# Antibody side chains against a DUF86 protein

A glycine in one helix of the target, a bacterial DUF86 domain-containing protein, leaves a bare patch among larger side chains. The binder, an antibody Fv, covers this patch and a nearby tyrosine-bearing loop.

Target sequence: MREKVKDKGRLEHILQACNDLLASKDKYTFDAVKDDPIIFYGFVKLAEIIGEASYMLTKEFRAKHTEIPWEQMIGLRHVLVHGYYTIKPKQLWNIIEKDIPVLMPQIKQLLDSEKFTEE

Starting binder: VH: EVQLVQSGAEVKKPGESLKISCKGSGYSLTGSWIGWVRQMPGKGLEWMGIILVAYDIIRYSPSFQGQVTISADKSITTAYLQWSSLKASDTAMYYCARINFDSNGDAFDLWGQGTLVTVSS VL: DIVMTQTPLSSPVTLGQPASISCRSSQSLVDDDGNTQLSWLQQRPGQPPRLLIYEVSNRASGVPDRFSGSGAGTDFTLKISRVEAEDVGVYYCMQTQYADFTFGGGTKVEIK

The two are predicted to dock like this:
């Protein structure tokens, strides 16, 4: 259930998953990810967390911050959780390499600037 | 106004190639899922496949796998449906439609105007 | 593939009277969040399809409240409480729980 009081926590989950993805991308080569299903599924799970947290943000909050591609991240999660879609390791790697470095500072900025410091 | 704008009607001969387009107006397709739907003359709707434009993640209906190519060009926010060799049986109306896996359930909430393709022998 | 069966194929209706369209799926359309991924589309003559109803019973923006959807499990119904001339066209149910997405065969609503 979406609740406004949980929006901050959802953003924190997105930020943490972004950090974990970038750290893991620096730790592993693409060949390691491609050739080891455990490492690949770890990357998949982190990307799913981002999409799930984005999905669970209130629609009001997402509507206030249309500069962030919420629907794109939610759609990626849809691909990842449904077995009838196939994402290739290279497609996921490219998403992490290209999109996560842009997303992470945007989420950080929202956490710093949005008014929900009081709980 | 948010719209999907498709390329114009086509009259072709069997064996010719064709690429039709679907472009977002008033919003960017890049974050969107775009599906292609065929409607043969006097018939119902058939799902052909879907693309997540940002990442080139594509799934084809089994009936259309190998028969068409779905693609996109992110730089001009355009999705494409393409045949390498048209058949008379490809005569149909072709729609692109946006699917939203979030706000309106998993439903096609925005439809292009359609592209009529006529393939005459 | 999920088979979507619509009845009737044609529904001639007197202007101002109700119409009822049935759709049956070959398996449950309930997703992991408990939502049922069944939608209804309207296609007026010569026009593209238009979303009417999503998740069984929710009207899309701009859809008049004479349109209502209901159902559970595998049995779903679209009702038009008072048919107007602009409601002439073909109505499709559609499932999006499983790719490959599938449509019902359509129900033609016409004024008799």
């Amino acid at each position: 259930m979406r609740e406004k009081v949980k929006d901050k926590g959802r953003l924190e989950h997105i930020l943490q998953a972004c950090n974990d993805l970038l750290a893991s991308k620096d730790k592993y080569t693409f060949d390691a990810v491609k050739d080891d299903p455990i490492i690949f599924y770890g990357f998949v799970k982190l990307a799913e967390i981002i999409g799930e947290a984005s999905y669970m943000l209130t629609k009001e909050f997402r509507a206030k911050h249309t500069e962030i591609p919420w629907e794109q991240m939610i759609g990626l999660r849809h691909v990842l959780v449904h077995g009838y879609y196939t994402i290739k390791p290279k497609q996921l790697w490219n998403i992490i390499e290209k999109d996560i470095p842009v997303l992470m500072p945007q989420i950080k900025q929202l956490l710093d600037s949005e008014k929900f410091t009081e709980e | 106004e948010v719209q999907l704008v498709q390329s114009g009607a086509e009259v072709k001969k069997p064996g010719e190639s064709l690429k039709i387009s679907c472009k977002g107006s008033g919003y960017s397709l890049t974050g969107s899922w775009i599906g292609w739907v065929r409607q043969m003359p006097g018939k119902g709707l058939e799902w052909m496949g879907i693309i997540l434009v940002a990442y080139d993640i594509i799934r084809y209906s089994p009936s259309f796998q190998g028969q068409v190519t779905i693609s996109a060009d992110k730089s001009i926010t355009t999705a494409y449906l393409q045949w390498s060799s048209l058949k008379a049986s490809d005569t149909a109306m072709y729609y692109c439609a946006r699917i939203n896996f979030d706000s309106n359930g998993d439903a096609f909430d925005l439809w292009g105007q359609g592209t009529l393709v006529t393939v005459s022998s | 593939d999920i088979v979507m069966t619509q009845t009737p194929l044609s529904s001639p209706v007197t202007l101002g009277q109700p119409a009822s369209i049935s759709c049956r799926s070959s398996q449950s359309l309930v997703d992991d969040d408990g939502n049922t991924q069944l939608s209804w589309l309207q296609q007026r003559p010569g026009q593209p399809p238009r979303l009417l109803i999503y998740e069984v019973s929710n009207r899309a923006s701009g859809v008049p409240d004479r349109f209502s959807g209901s159902g559970a499990g595998t049995d779903f119904t679209l009702k038009i409480s008072r048919v107007e001339a602009e409601d002439v066209g073909v109505y499709y149910c559609m499932q999006t729980q499983y790719a490959d997405f599938t449509f019902g065969g359509g129900t033609k609503v016409e004024i008799k």

Every structure and outcome here reflects a computer model's view of the interface rather than a laboratory measurement. HC and LC mark the binder's heavy and light chains, and numbering is sequential along each chain. Each round tests replacements against the template, the best design so far.

## CDR-H1, CDR-H2 and the target helix

In round 1, which direction does binding move with HC G31H and HC I50M?

Prediction: Nowhere; it stays about flat, and the template is kept. HC H31 meets target P69 and hydrogen-bonds to target Q72, which glycine only grazes. HC M50 rests on target Y84. Contacts made by HC W33, A54 and I57 disappear, perhaps cancelling these gains.

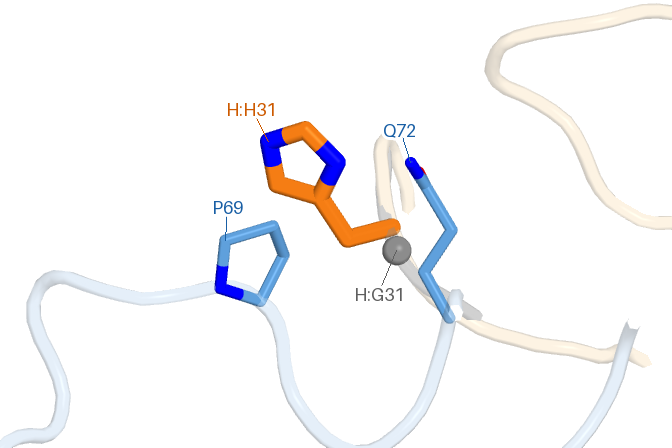
HC G31H is shown near target P69 and Q72, with the old side chain gray, the new one orange and target residues blue. The close-ups each come from a single predicted structure, whose polar contacts are dashed; only those that persist from model to model count as bonds in the text.

In round 2, is the effect of HC L52F on affinity positive, negative, or null?

Prediction: Strongly positive, and this variant becomes the template. Leucine scarcely reaches the helix, whereas phenylalanine lies against target Q72 and G75. HC W33 also gains contact with target H78. The flat ring probably suits the backbone that the target's glycine leaves exposed.

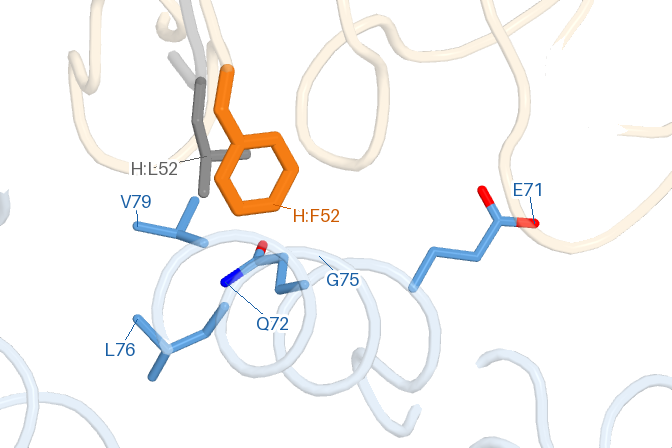
HC L52F is shown with target Q72, G75 and L76.

In round 3, how do HC F52L and HC D102S alter recognition of the target?

Prediction: Recognition worsens greatly, so the template stands. Leucine gives up the ring's helix contacts, and the binder shifts. HC S102 trades salt bridges with target R2 and R62 for hydrogen bonds with target R62 and E71. Round 2 implicates the missing ring, though serine may contribute.

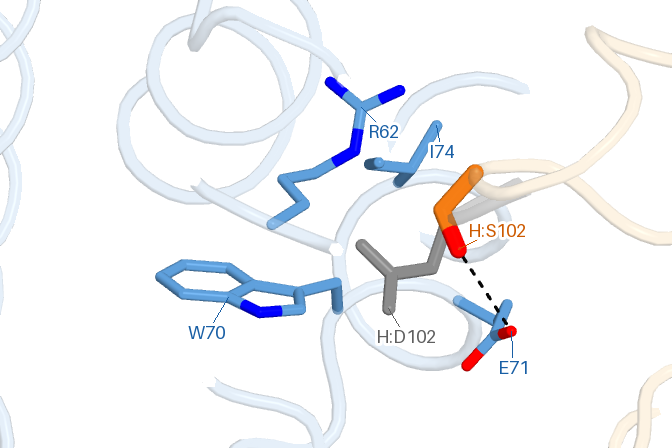
HC D102S appears beside target R62 and E71, with the old binder overlaid on the new pose.

In round 4, does the HC F52S variant gain or lose affinity?

Prediction: It loses a great deal and is set aside. Serine makes no lasting contact where the ring covered target Q72 and G75. The binder moves, parting HC W33 from target H78 and Y85, which suggests that the ring also helps seat its neighbours.

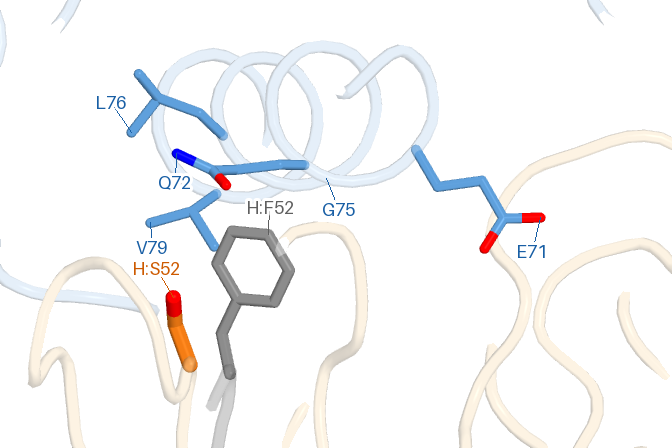
HC F52S is drawn with target Q72, G75 and V79.

In round 5, which way does binding move with HC G31M?

Prediction: Sharply downward, and the template is unchanged. Glycine sits at the edge of target E71 and Q72, but with methionine the binder cannot be placed reliably. No dependable contacts are available to explain the loss.

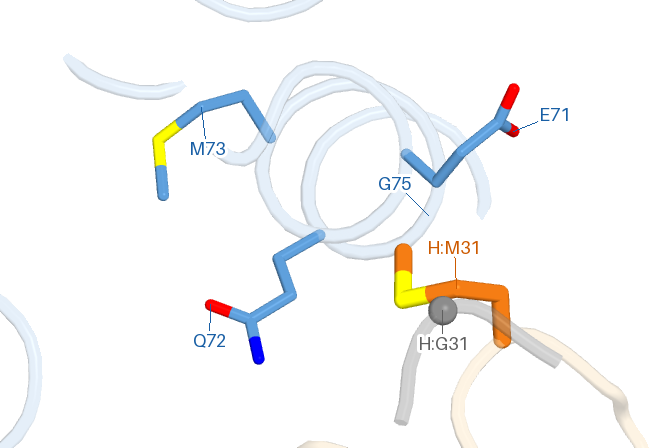
HC G31M is shown near target E71 and Q72.

## CDR-H3 and the neighbouring loops

In round 6, is the effect of HC S28N with HC S103G positive, negative, or null?

Prediction: Positive, and both enter the template. HC position 28 stays clear of the target, while HC position 103 goes from brushing target K59 to brushing target R2 and Y55. HC D102 loses its salt bridges but gains a backbone hydrogen bond with target R2. Glycine may let the loop settle differently, though neither replacement is tested alone.

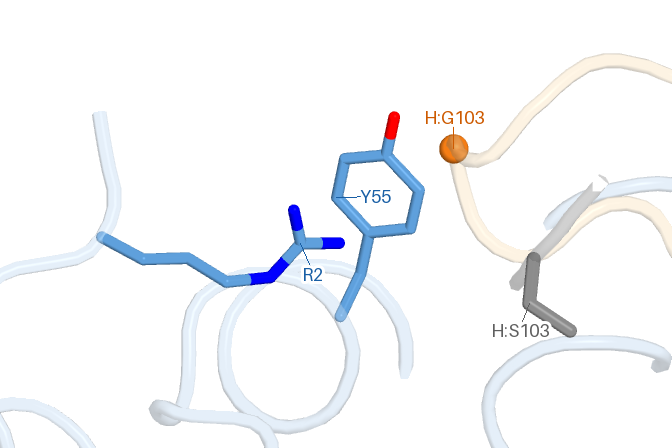
HC S103G appears near target R2 and Y55, with the old binder overlaid on the new pose.

In round 7, how do HC F52S and HC Y55T alter recognition?

Prediction: Recognition worsens greatly, and neither is kept. HC S52 hydrogen-bonds to target Q72 but no longer covers target G75. HC T55 loses the tyrosine's contacts with target L76 and I95 and its hydrogen bond to target D99. The binder shifts, plausibly because small polar groups cannot fill the space of two rings.

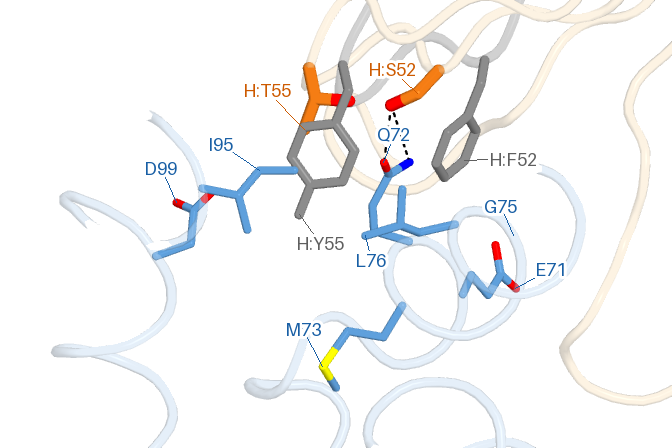
HC Y55T and HC F52S are shown with target Q72, G75, I95 and D99.

In round 8, does the variant with HC F101L and HC D102F gain or lose affinity?

Prediction: It loses heavily, and the template stays. HC L101 still touches target H78, while HC F102 exchanges a backbone hydrogen bond with target R2 for contact with target R62, E71 and I74. A nonpolar ring may fit poorly among charges, or leucine may partner histidine less well than phenylalanine does.

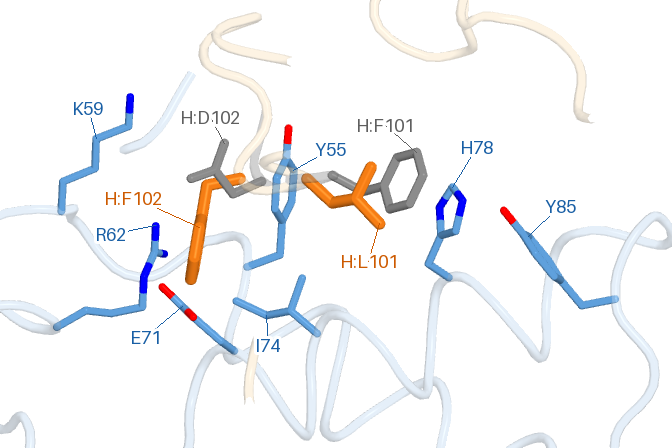
HC D102F and HC F101L are drawn with target R62, E71, I74 and H78.

In round 9, which direction does binding move with HC I57W?

Prediction: Steeply downward, so isoleucine stays. Tryptophan keeps contact with target V79 and adds target L76, Y85, I87 and I95. However, HC W33 leaves target G75 and H78, so the added bulk may dislodge a more valuable contact.

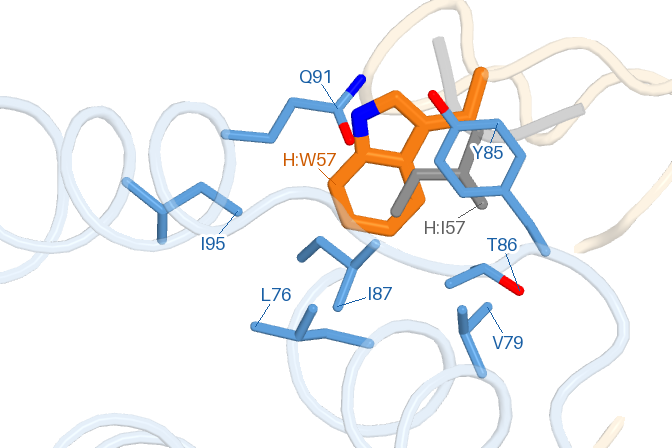
HC I57W is shown among target L76, V79, Y85, I87 and I95.

In round 10, is the effect of HC I57V with HC D102Y positive, negative, or null?

Prediction: Negative, and both are dropped. Valine retains target V79 and adds target Y85. Tyrosine replaces a close like charge with a hydrogen bond to target E71. These contacts look favorable and do not explain the decline.

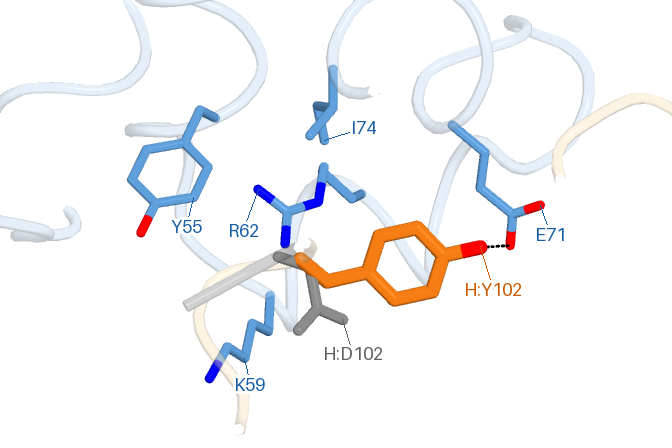
HC D102Y is shown beside target R62, E71 and I74.

In round 11, how does HC D106R alter recognition?

Prediction: Recognition improves, and arginine joins the template. Aspartate has no stable partner on the target, whereas the longer arginine just reaches target H78 and H82. HC Y55 also regains a hydrogen bond to target Q72. With so little direct contact, the benefit may come from charge or loop positioning.

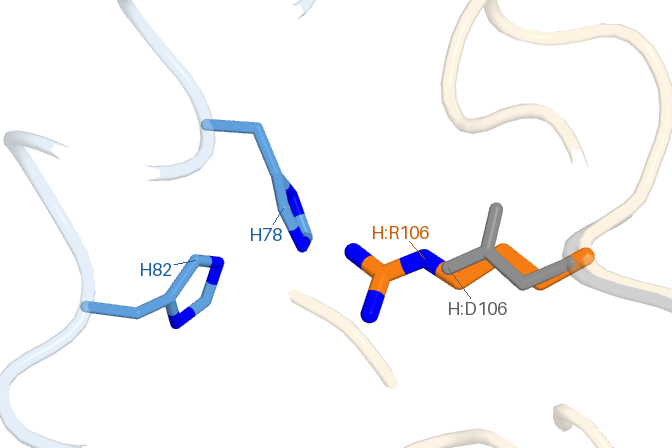
HC D106R is drawn with target H78 and H82.

## CDR-L3 and the edges of the site

In round 12, does the LC A99I variant gain or lose affinity?

Prediction: It loses a great deal, and alanine stays. Both side chains touch target Y84, but with isoleucine, HC R59 no longer lies against that tyrosine and HC W33 leaves target G75. The branched side chain may act as a wedge.

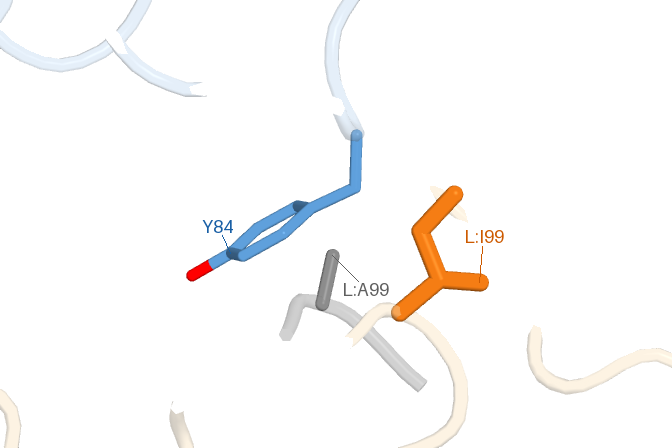
LC A99I appears beside target Y84, with the old binder overlaid on the new pose.

In round 13, which way does binding move with HC L29F and HC N104L?

Prediction: Upward, and both enter the template. HC L104 loses asparagine's hydrogen bond but still rests on target K59, whose hydrocarbon stem may suit leucine. HC position 29 remains off the target, though neighbouring HC N28 gains a hydrogen bond to target E71. Either replacement could be responsible.

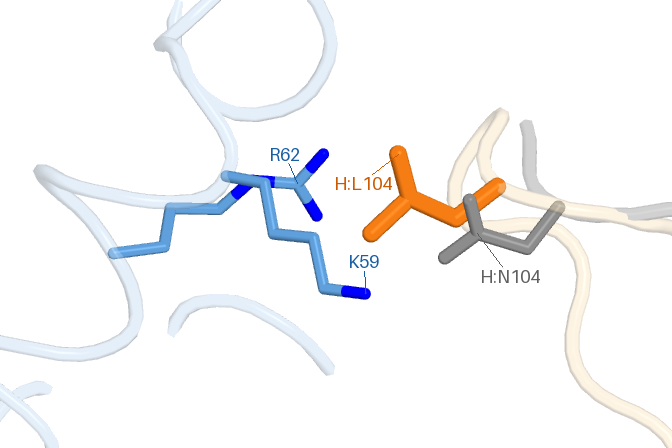
HC N104L is shown with target K59 and R62.

In round 14, is the effect of HC G31N on affinity positive, negative, or null?

Prediction: Negative, so glycine is retained. Asparagine presses on target E71 and hydrogen-bonds to target Q72, both of which glycine only skims. HC N28 loses its bond to target E71, which may outweigh the additions.

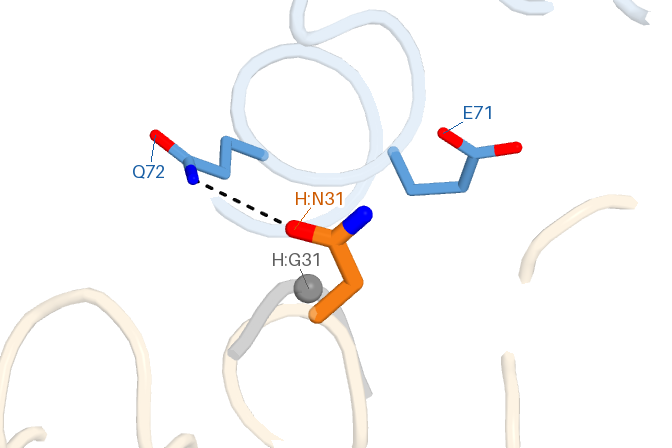
HC G31N is drawn beside target E71 and Q72.

In round 15, how do HC R59L and HC F101W alter recognition?

Prediction: Recognition worsens greatly, and the template stands. HC L59 still meets target Y84 and Y85 but cannot make arginine's hydrogen bond to the target Y84 backbone. HC W101 stays on target H78, while HC L104 leaves target K59. Either the lost bond or the larger ring could be costly.

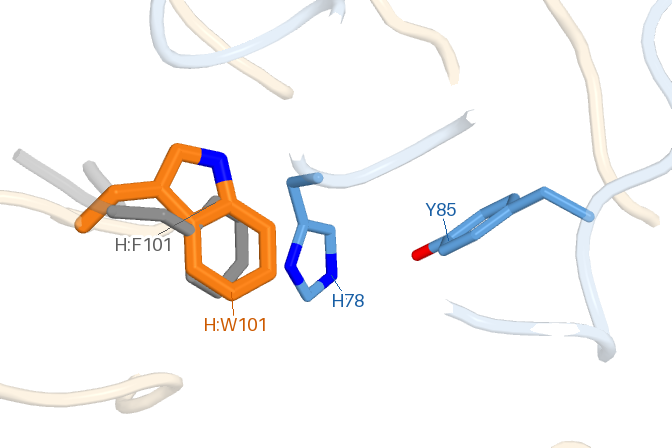
HC F101W is shown with target H78 and Y85.

## The whole interface

The best design is the template from round 13, carrying HC S28N, L29F, L52F, S103G, N104L and D106R. It is predicted to bind far better than the start.

Final binder: VH: EVQLVQSGAEVKKPGESLKISCKGSGYNFTGSWIGWVRQMPGKGLEWMGIIFVAYDIIRYSPSFQGQVTISADKSITTAYLQWSSLKASDTAMYYCARINFDGLGRAFDLWGQGTLVTVSS VL: DIVMTQTPLSSPVTLGQPASISCRSSQSLVDDDGNTQLSWLQQRPGQPPRLLIYEVSNRASGVPDRFSGSGAGTDFTLKISRVEAEDVGVYYCMQTQYADFTFGGGTKVEIK

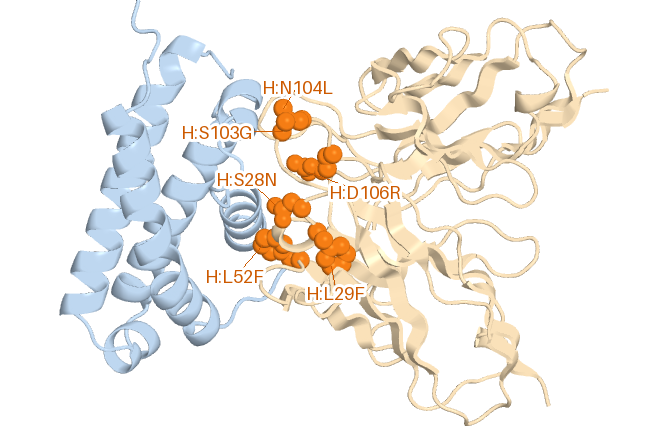
The final complex shows the target in pale blue, the binder in pale orange and side chains that differ from the start as orange spheres.

The predictions favor aromatic cover for the target helix. The clearest case is HC F52 over target Q72 and G75. Around it, HC W33 spans target G75, H78, V79 and Y85, and HC F101 meets target H78. HC Y55 combines nonpolar contact at target L76 and I95 with hydrogen bonds to target Q72 and D99.

Near the target's tyrosine loop, the favored design keeps a medium aliphatic residue at HC 57, a hydrogen-bonding arginine at HC 59 and a small residue at LC 99. In CDR-H3 it has HC G103, L104 and R106, of which only the arginine is tested alone. HC D102 remains, but its alternatives all come with a second replacement, and its salt bridges do not track the outcomes.

The predictions argue against shrinking HC F52 or adding bulk at HC 57 or LC 99, and nothing tried at HC 31 improves on glycine. Extra contacts appear to be worth little when they unseat those already on the helix.